The target is large ribosomal subunit protein bL25, or possibly one domain of it.

Target sequence: MKNYTFSVNAMYRKKRGTNNSRKIRLKNKFPSVIYGHEPRISIPITLDHDTVFHLQKNKNFYLKNIKIKINLDVYFVKIKNVQWHPFKQKLLHIDFIIINNNTII

Starting nanobody, numbered sequentially along the chain: QVQLQESGGGLVQPGGSLRLSCTASESPAPIVRMGWYRQISGKERELVARINFANGGIDYSDSVKGRFTITRDNTKNTVYLQMNSLKRGDTAVYYCNALIVEDGEAEEIWGQGTQVTVSS

Modelled complex:
């Protein structure tokens, strides 16, 4: 049984010293977090803005399971919270929470 | 700072077995995943096996599936790599790797490496 409706590629937000040029090269990206249950963990990630903005036009994006891929790492998640820019059509941040994705029915 | 302590390398004949271990030093920084990469002389570092602690996922490279097994000891922040049916092509420096979260950012940590040599 398929455990997700949407799939999104992401990158880990990695610590690499001060680098304003790197942040500029990622201007179409926005930060997000994947929250785990056991262990309790906050995994910092970066998402492509235009890709996610397109996907969220389908309102099932907010309700259904999402697969997040980061190279070989795969997380099955749901949206916990979304932060929008107050004046622009711009996503600022998404909180995801890891779900138990191997339910057998 | 989290540091990785590796052990278990050595010389073994083809068809033999070795077991590598890697322990992360105590730290409040959560560990997302731990695993093993290897560098065959003259080639780039490649994934061997890893365990994702956040979701329980285990990944192996195709070249080691069925021969190598990664396990973890949750009480010690330790992973083990059981390497069976070793081949001359498995000769490499094996590096422990961990992804941790510190100060709201992900950070990769590498061990110093341990040599595994498969030779008659």

All structures and outcomes here are computed, from predictions assessed at the binding interface, and none is measured.

## Design 1

Problem: How does Leu99→Asp, in the binder's CDR3, compare with the starting design?

Solution: It ranks far worse. Leu99 packs against the target's Tyr12, whereas with Asp the prediction finds no reliable binding arrangement. A short, charged side chain is probably a poor replacement for a hydrophobic one beside an aromatic ring. The starting design remains the incumbent, the best so far.

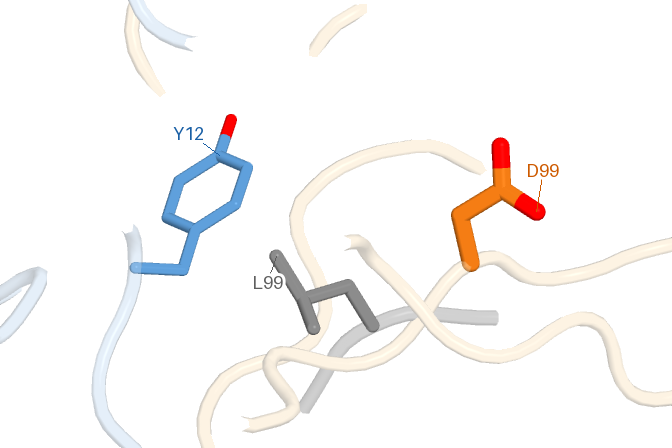
Leu99→Asp beside the target's Tyr12, with the old side chain in gray, the new one in orange and target residues in blue. Only one of the repeated predictions is pictured each time, with dashes for its possible hydrogen bonds; the description keeps to bonds found in a majority of the models.

## Design 2

Problem: What follows from Arg33→Leu in CDR1?

Solution: The predicted loss is large. Arg33 forms a salt bridge with the target's Asp73, and the Leu variant cannot be placed on the target with confidence. Leucine offers neither charge nor hydrogen bonds, so a plausible reading is that this spot near an acidic residue suits a long, polar side chain. Arg33 stays.

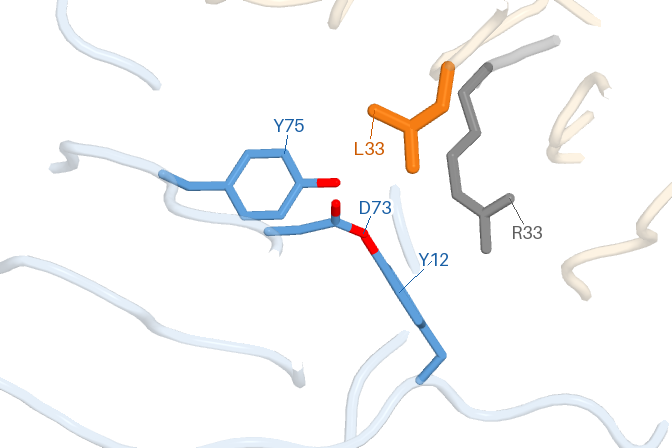
Arg33→Leu with the target's Tyr12, Asp73 and Tyr75.

## Design 3

Problem: How does Pro30→Lys + Arg50→Tyr, spanning CDR1 and CDR2, fare?

Solution: This design is predicted to bind more tightly and becomes the incumbent. Lys30 packs on the target's Ile41, as proline does. Arg50 lies against the target's Leu72 and forms a salt bridge with Asp73. Tyr50 keeps the packing, trades the salt bridge for a hydrogen bond to Asp73, and adds another to the Leu72 backbone. The binder's Asp59 also loses its close, like-charge approach to Asp73.

Tyrosine's ring and hydroxyl seem well matched to a hydrophobic residue next to an acidic one, but the two substitutions arrive together and neither can take sole credit.

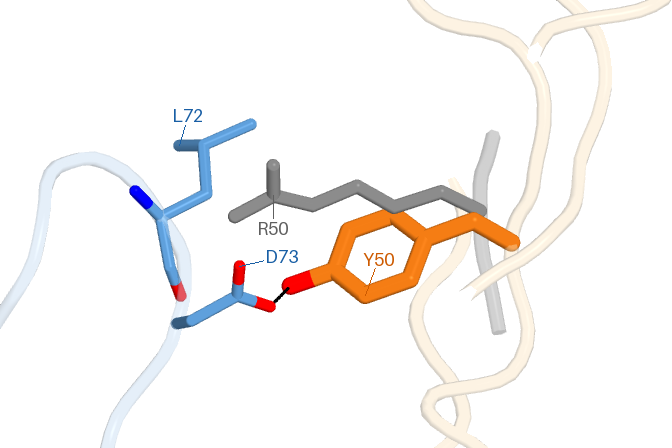
Arg50→Tyr with the target's Leu72 and Asp73.

## Design 4

Problem: What is the effect of Asn55→Trp in CDR2 + Glu108→Gln in CDR3?

Solution: The pair comes out far behind in the prediction. Like asparagine, Trp55 hydrogen-bonds to the backbone of the target's Val74 and packs on Tyr75. It also reaches the target's Ile98 and makes a backbone hydrogen bond with the target's Asn101, while the binder's Arg33 gains packing on Asp73.

However, Gln108 has no lasting contact in place of Glu108's salt bridge with the target's Lys14, and the binder's Asn52 loses its hydrogen bond to Asp73. These polar losses may outweigh the added packing, though the blame cannot be divided between the substitutions. Neither is kept.

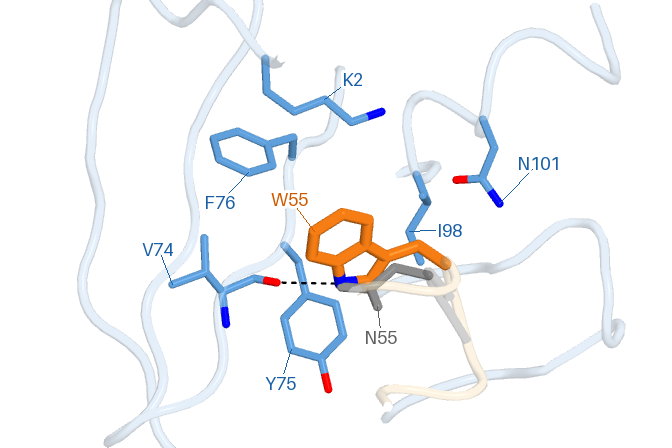
Asn55→Trp with the target's Val74, Tyr75, Ile98 and Asn101.

## Design 5

Problem: Does Gly104→Ile in CDR3 change the ranking?

Solution: Yes, it ranks worse. Gly104 makes a backbone hydrogen bond with the target's Arg13, while Ile104 only grazes Arg13 and Pro44. The lost bond need not be the cause: a branched, hydrophobic side chain may simply be awkward in this loop, where it finds little to pack against. Glycine is retained.

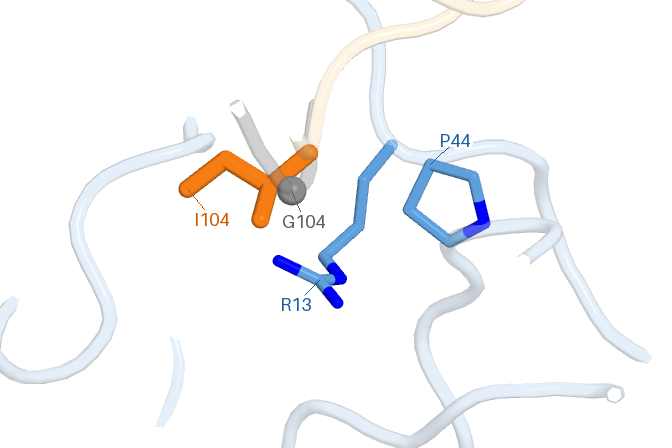
Gly104→Ile with the target's Arg13 and Pro44.

## Design 6

Problem: Where does Ala106→Glu in CDR3 stand against the incumbent?

Solution: It is predicted to bind much more weakly. Ala106 pairs its backbone with those of the target's Arg13 and Lys15, and with Glu no dependable complex emerges. An acidic residue might look attractive beside this basic loop, but backbone pairing requires a close approach, which a longer side chain may obstruct. Ala106 stays.

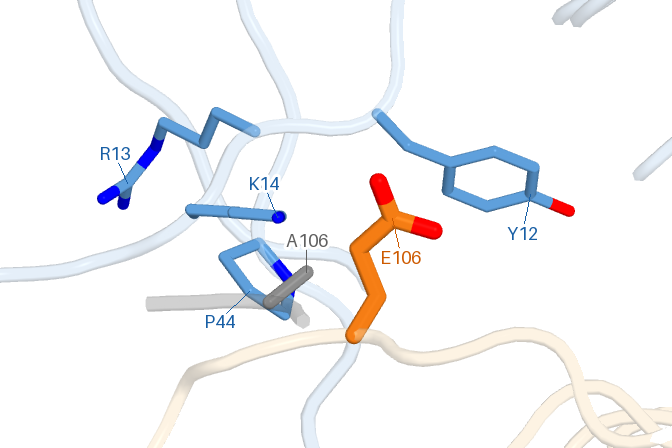
Ala106→Glu with the target's Tyr12, Arg13, Lys14 and Pro44.

## Design 7

Problem: What happens with Val101→His in CDR3?

Solution: The substitution is expected to hurt badly and is dropped. Val101 rests on the target's Ile41 and Pro44, both nonpolar. The His variant has no trustworthy docked position, which suggests that a polar ring fits this patch poorly compared with an aliphatic side chain.

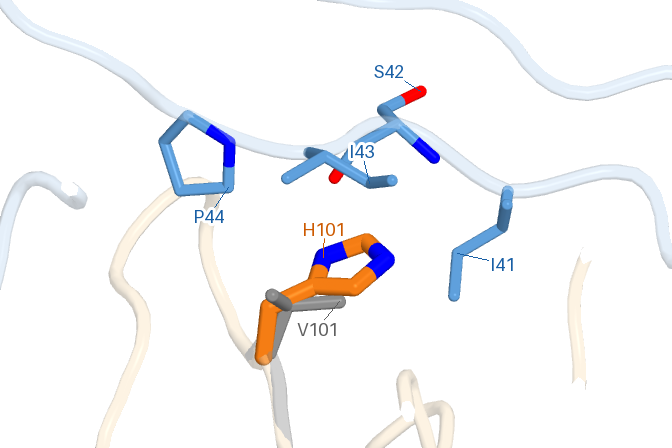
Val101→His, laid onto the earlier design's pose, with the target's Ile41, Ser42, Ile43 and Pro44.

## Design 8

Problem: What does Ala54→Val do in CDR2?

Solution: It brings a predicted gain and gives a new incumbent. Ala54 only brushes the target's Glu38, Ile41, Ile43, Tyr75 and Ile98. Val54 packs against Ile41, Ile43 and Tyr75, so its extra methyl groups probably fill an underused hydrophobic space.

Other binder residues adjust. Val32 moves from the target's Ile43 to Tyr12, Asp59 gains packing on Leu72, and Tyr50 packs on Asp73 while giving up its hydrogen bond to the Leu72 backbone.

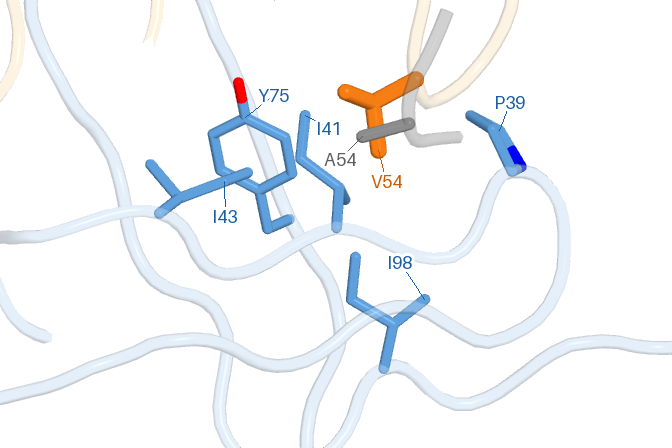
Ala54→Val with the target's Pro39, Ile41, Ile43, Tyr75 and Ile98.

## Design 9

Problem: How does Arg33→Ile in CDR1 + Glu105→Gln in CDR3 compare?

Solution: It falls far behind in the prediction, and both substitutions are discarded. In the incumbent, Arg33 is only marginally in touch with the target's Tyr12 and Asp73, and Glu105 packs on Lys15. The variant yields no credible bound structure, an effect these modest contacts do not explain. The result echoes Arg33→Leu, but this pair alone cannot show which substitution is responsible.

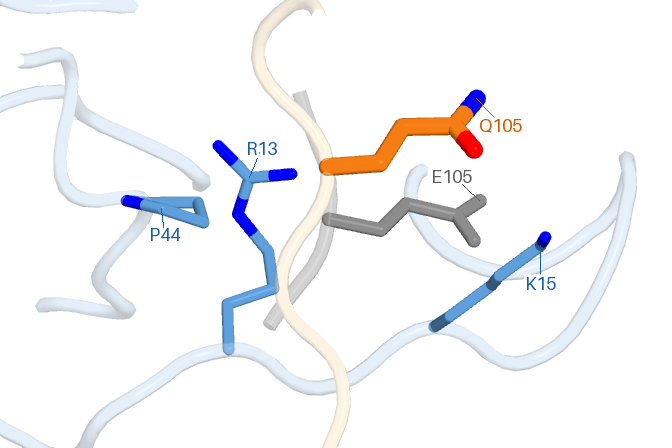
Glu105→Gln with the target's Arg13, Lys15 and Pro44.

## Design 10

Problem: What comes of Glu107→Asp in CDR3?

Solution: The ranking is about the same, and the incumbent stands. Either acidic residue has only a glancing contact with the target's Lys15, so shortening the side chain probably sacrifices little. The binder's Gly104 loses its backbone hydrogen bond to Arg13 with no evident penalty, a hint that this bond is dispensable.

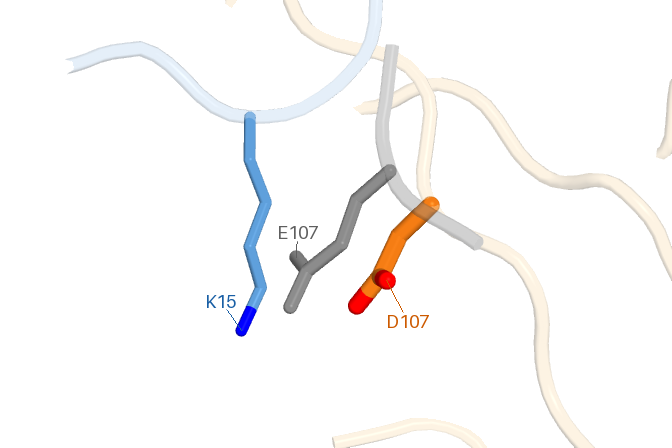
Glu107→Asp beside the target's Lys15.

## Design 11

Problem: How does the CDR3 substitution Val101→Ile perform?

Solution: Predicted binding is essentially unchanged. Isoleucine packs on the target's Ile41 and Pro44 just as valine does, and the Gly104 bond to the target's Arg13 again disappears. Taken with histidine, this suggests that the position needs aliphatic character and tolerates a little more size without profiting from it. Val101 remains.

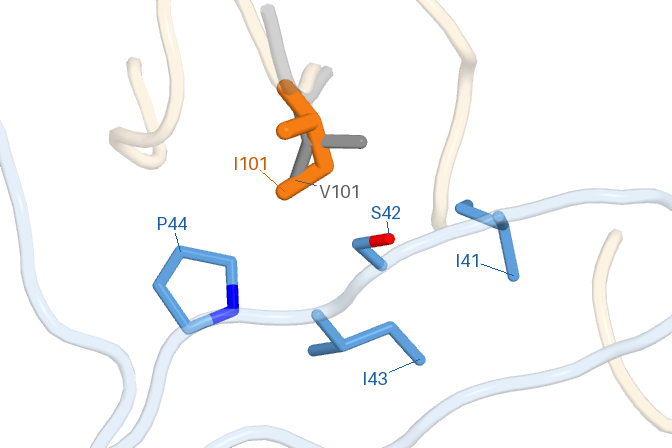
Val101→Ile with the target's Ile41, Ser42, Ile43 and Pro44.

## Design 12

Problem: What is the outcome of Asp59→Val in CDR2?

Solution: It comes out ahead in the prediction and takes over as the incumbent. Asp59 packs on the target's Leu72 but, in the preceding incumbent, also sits close to the negative charge of Asp73. Val59 keeps the packing without that repulsion. Removing the charge and giving Leu72 a nonpolar partner is the likely benefit, even though the binder's Tyr50 no longer packs on Leu72.

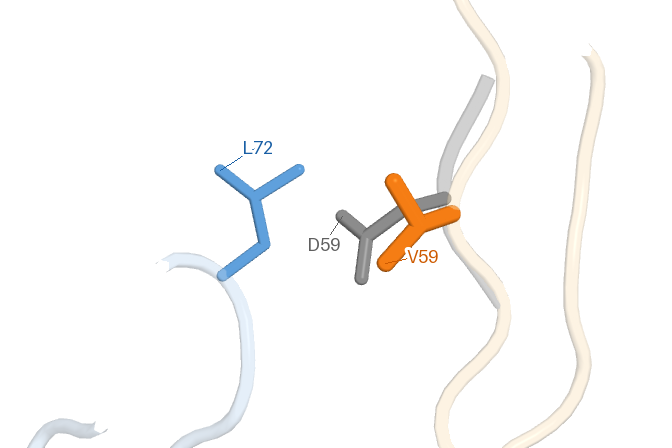
Asp59→Val beside the target's Leu72.

## Design 13

Problem: How does Gly104→Asp in CDR3 fare?

Solution: It ranks level with the incumbent and is not adopted. Asp104 loses glycine's backbone hydrogen bond to the target's Arg13 and only skims Arg13 and Pro44. Isoleucine shows the same contacts yet ranks worse, so the contacts do not explain the difference. A small, polar side chain may be easier to accommodate here than a hydrophobic one.

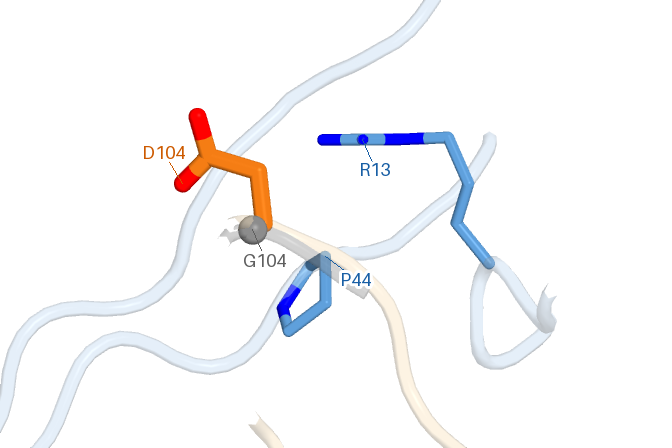
Gly104→Asp with the target's Arg13 and Pro44.

## Design 14

Problem: What does Glu105→Gln do on its own?

Solution: It makes no real difference to predicted binding, and Glu105 stays. Both side chains pack on the target's Lys15, so the contact seems to depend on their similar shape more than on charge. This points to Arg33→Ile as the likelier cause of the loss in design 9, although that design lacks Val59.

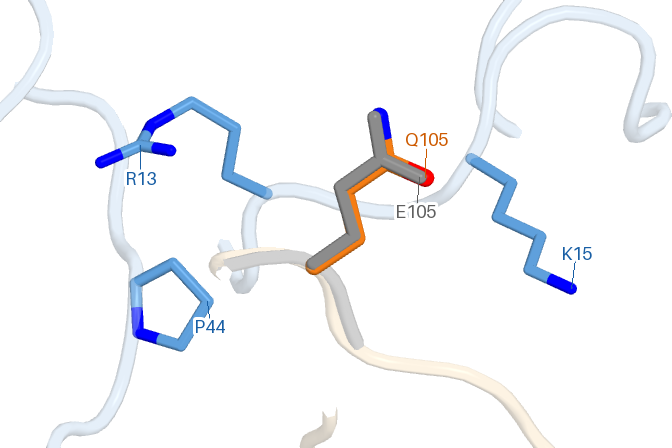
Glu105→Gln with the target's Arg13, Lys15 and Pro44.

## Design 15

Problem: Where does Lys30→Gln in CDR1 rank?

Solution: It roughly ties with the incumbent, which keeps Lys30. Glutamine packs on the target's Ile41 as lysine does, while the binder's Val101 loses its own contact with Ile41. Proline, lysine and glutamine all make this contact from position 30, which suggests that it relies on side-chain carbons and needs no positive charge.

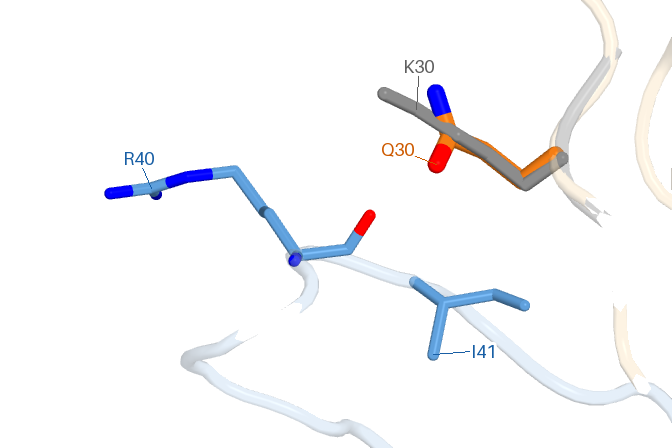
Lys30→Gln with the target's Arg40 and Ile41.

## Design 16

Problem: What results from Tyr50→Arg in CDR2 + Glu107→Tyr in CDR3?

Solution: The design ranks much worse and is set aside. Tyr50 packs on and hydrogen-bonds to the target's Asp73. Arg50 forms a salt bridge there instead, packs on Leu72 and hydrogen-bonds to its backbone. Tyr107 lies against the target's Lys14 and Lys15, where glutamate merely grazes Lys15.

These contacts look favorable, but the nanobody now sits differently on the target, so they cannot be read as additions to the old interface. They do not explain the predicted loss, and neither substitution is isolated.

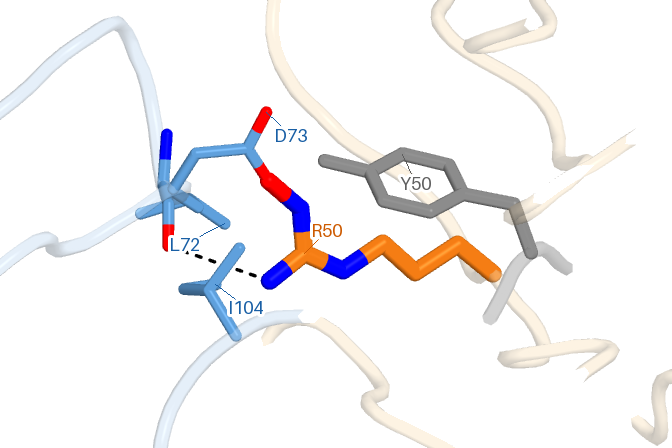
Tyr50→Arg with the target's Leu72, Asp73 and Ile104.

## Design 17

Problem: How does Val32→Glu in CDR1 + Glu105→Gln in CDR3 fare?

Solution: A large loss is predicted, and the incumbent holds. Val32 packs on the target's Tyr12 and Glu105 on Lys15, but the variant settles into no convincing binding mode. Since Glu105→Gln alone is neutral on the same incumbent, Val32→Glu is the probable cause. As at position 99, an acidic residue appears unsuited to packing on Tyr12.

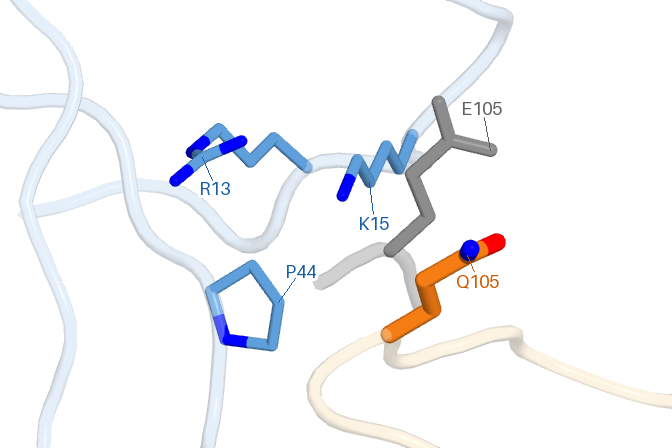
Glu105→Gln with the target's Arg13, Lys15 and Pro44.

## What the target wants

The best overall is design 12, carrying Pro30→Lys + Arg50→Tyr + Ala54→Val + Asp59→Val. It ranks far better than the start, and its interface is predicted with confidence.

Final sequence: QVQLQESGGGLVQPGGSLRLSCTASESPAKIVRMGWYRQISGKERELVAYINFVNGGIVYSDSVKGRFTITRDNTKNTVYLQMNSLKRGDTAVYYCNALIVEDGEAEEIWGQGTQVTVSS

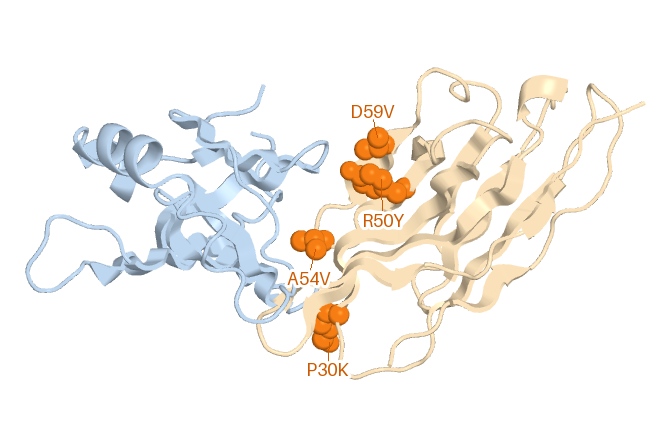
The whole final complex, with the target in pale blue, the binder in pale orange and side chains that differ from the start as orange spheres.

The predictions favor compact aliphatic side chains on the target's hydrophobic patches: binder Val32 and Leu99 on Tyr12, Val54 on Ile41, Ile43 and Tyr75, Val or Ile at 101 on Ile41 and Pro44, and Val59 on Leu72. Lys or Gln serves at binder position 30, against Ile41.

Around the target's Asp73 to Tyr75, the favored design supplies hydrogen bonds from Tyr50, Asn52 and Asn55, and retains Arg33 despite its sparse contacts. Along the target's basic Arg13 to Lys15 loop, it uses the small Ala106 for backbone pairing, Glu108 for a salt bridge with Lys14, and Glu or Gln at 105 for packing on Lys15. Binder position 104 accepts Gly or Asp, and 107 accepts Glu or Asp.

The predictions disfavor acidic binder residues facing Tyr12, close to Asp73 or at position 106, along with histidine at 101 and aliphatic replacements at 33 or 104. The two designs that introduce a large aromatic at 55 or 107, each alongside another substitution, also rank far worse, so added contacts alone are no assurance of tighter predicted binding.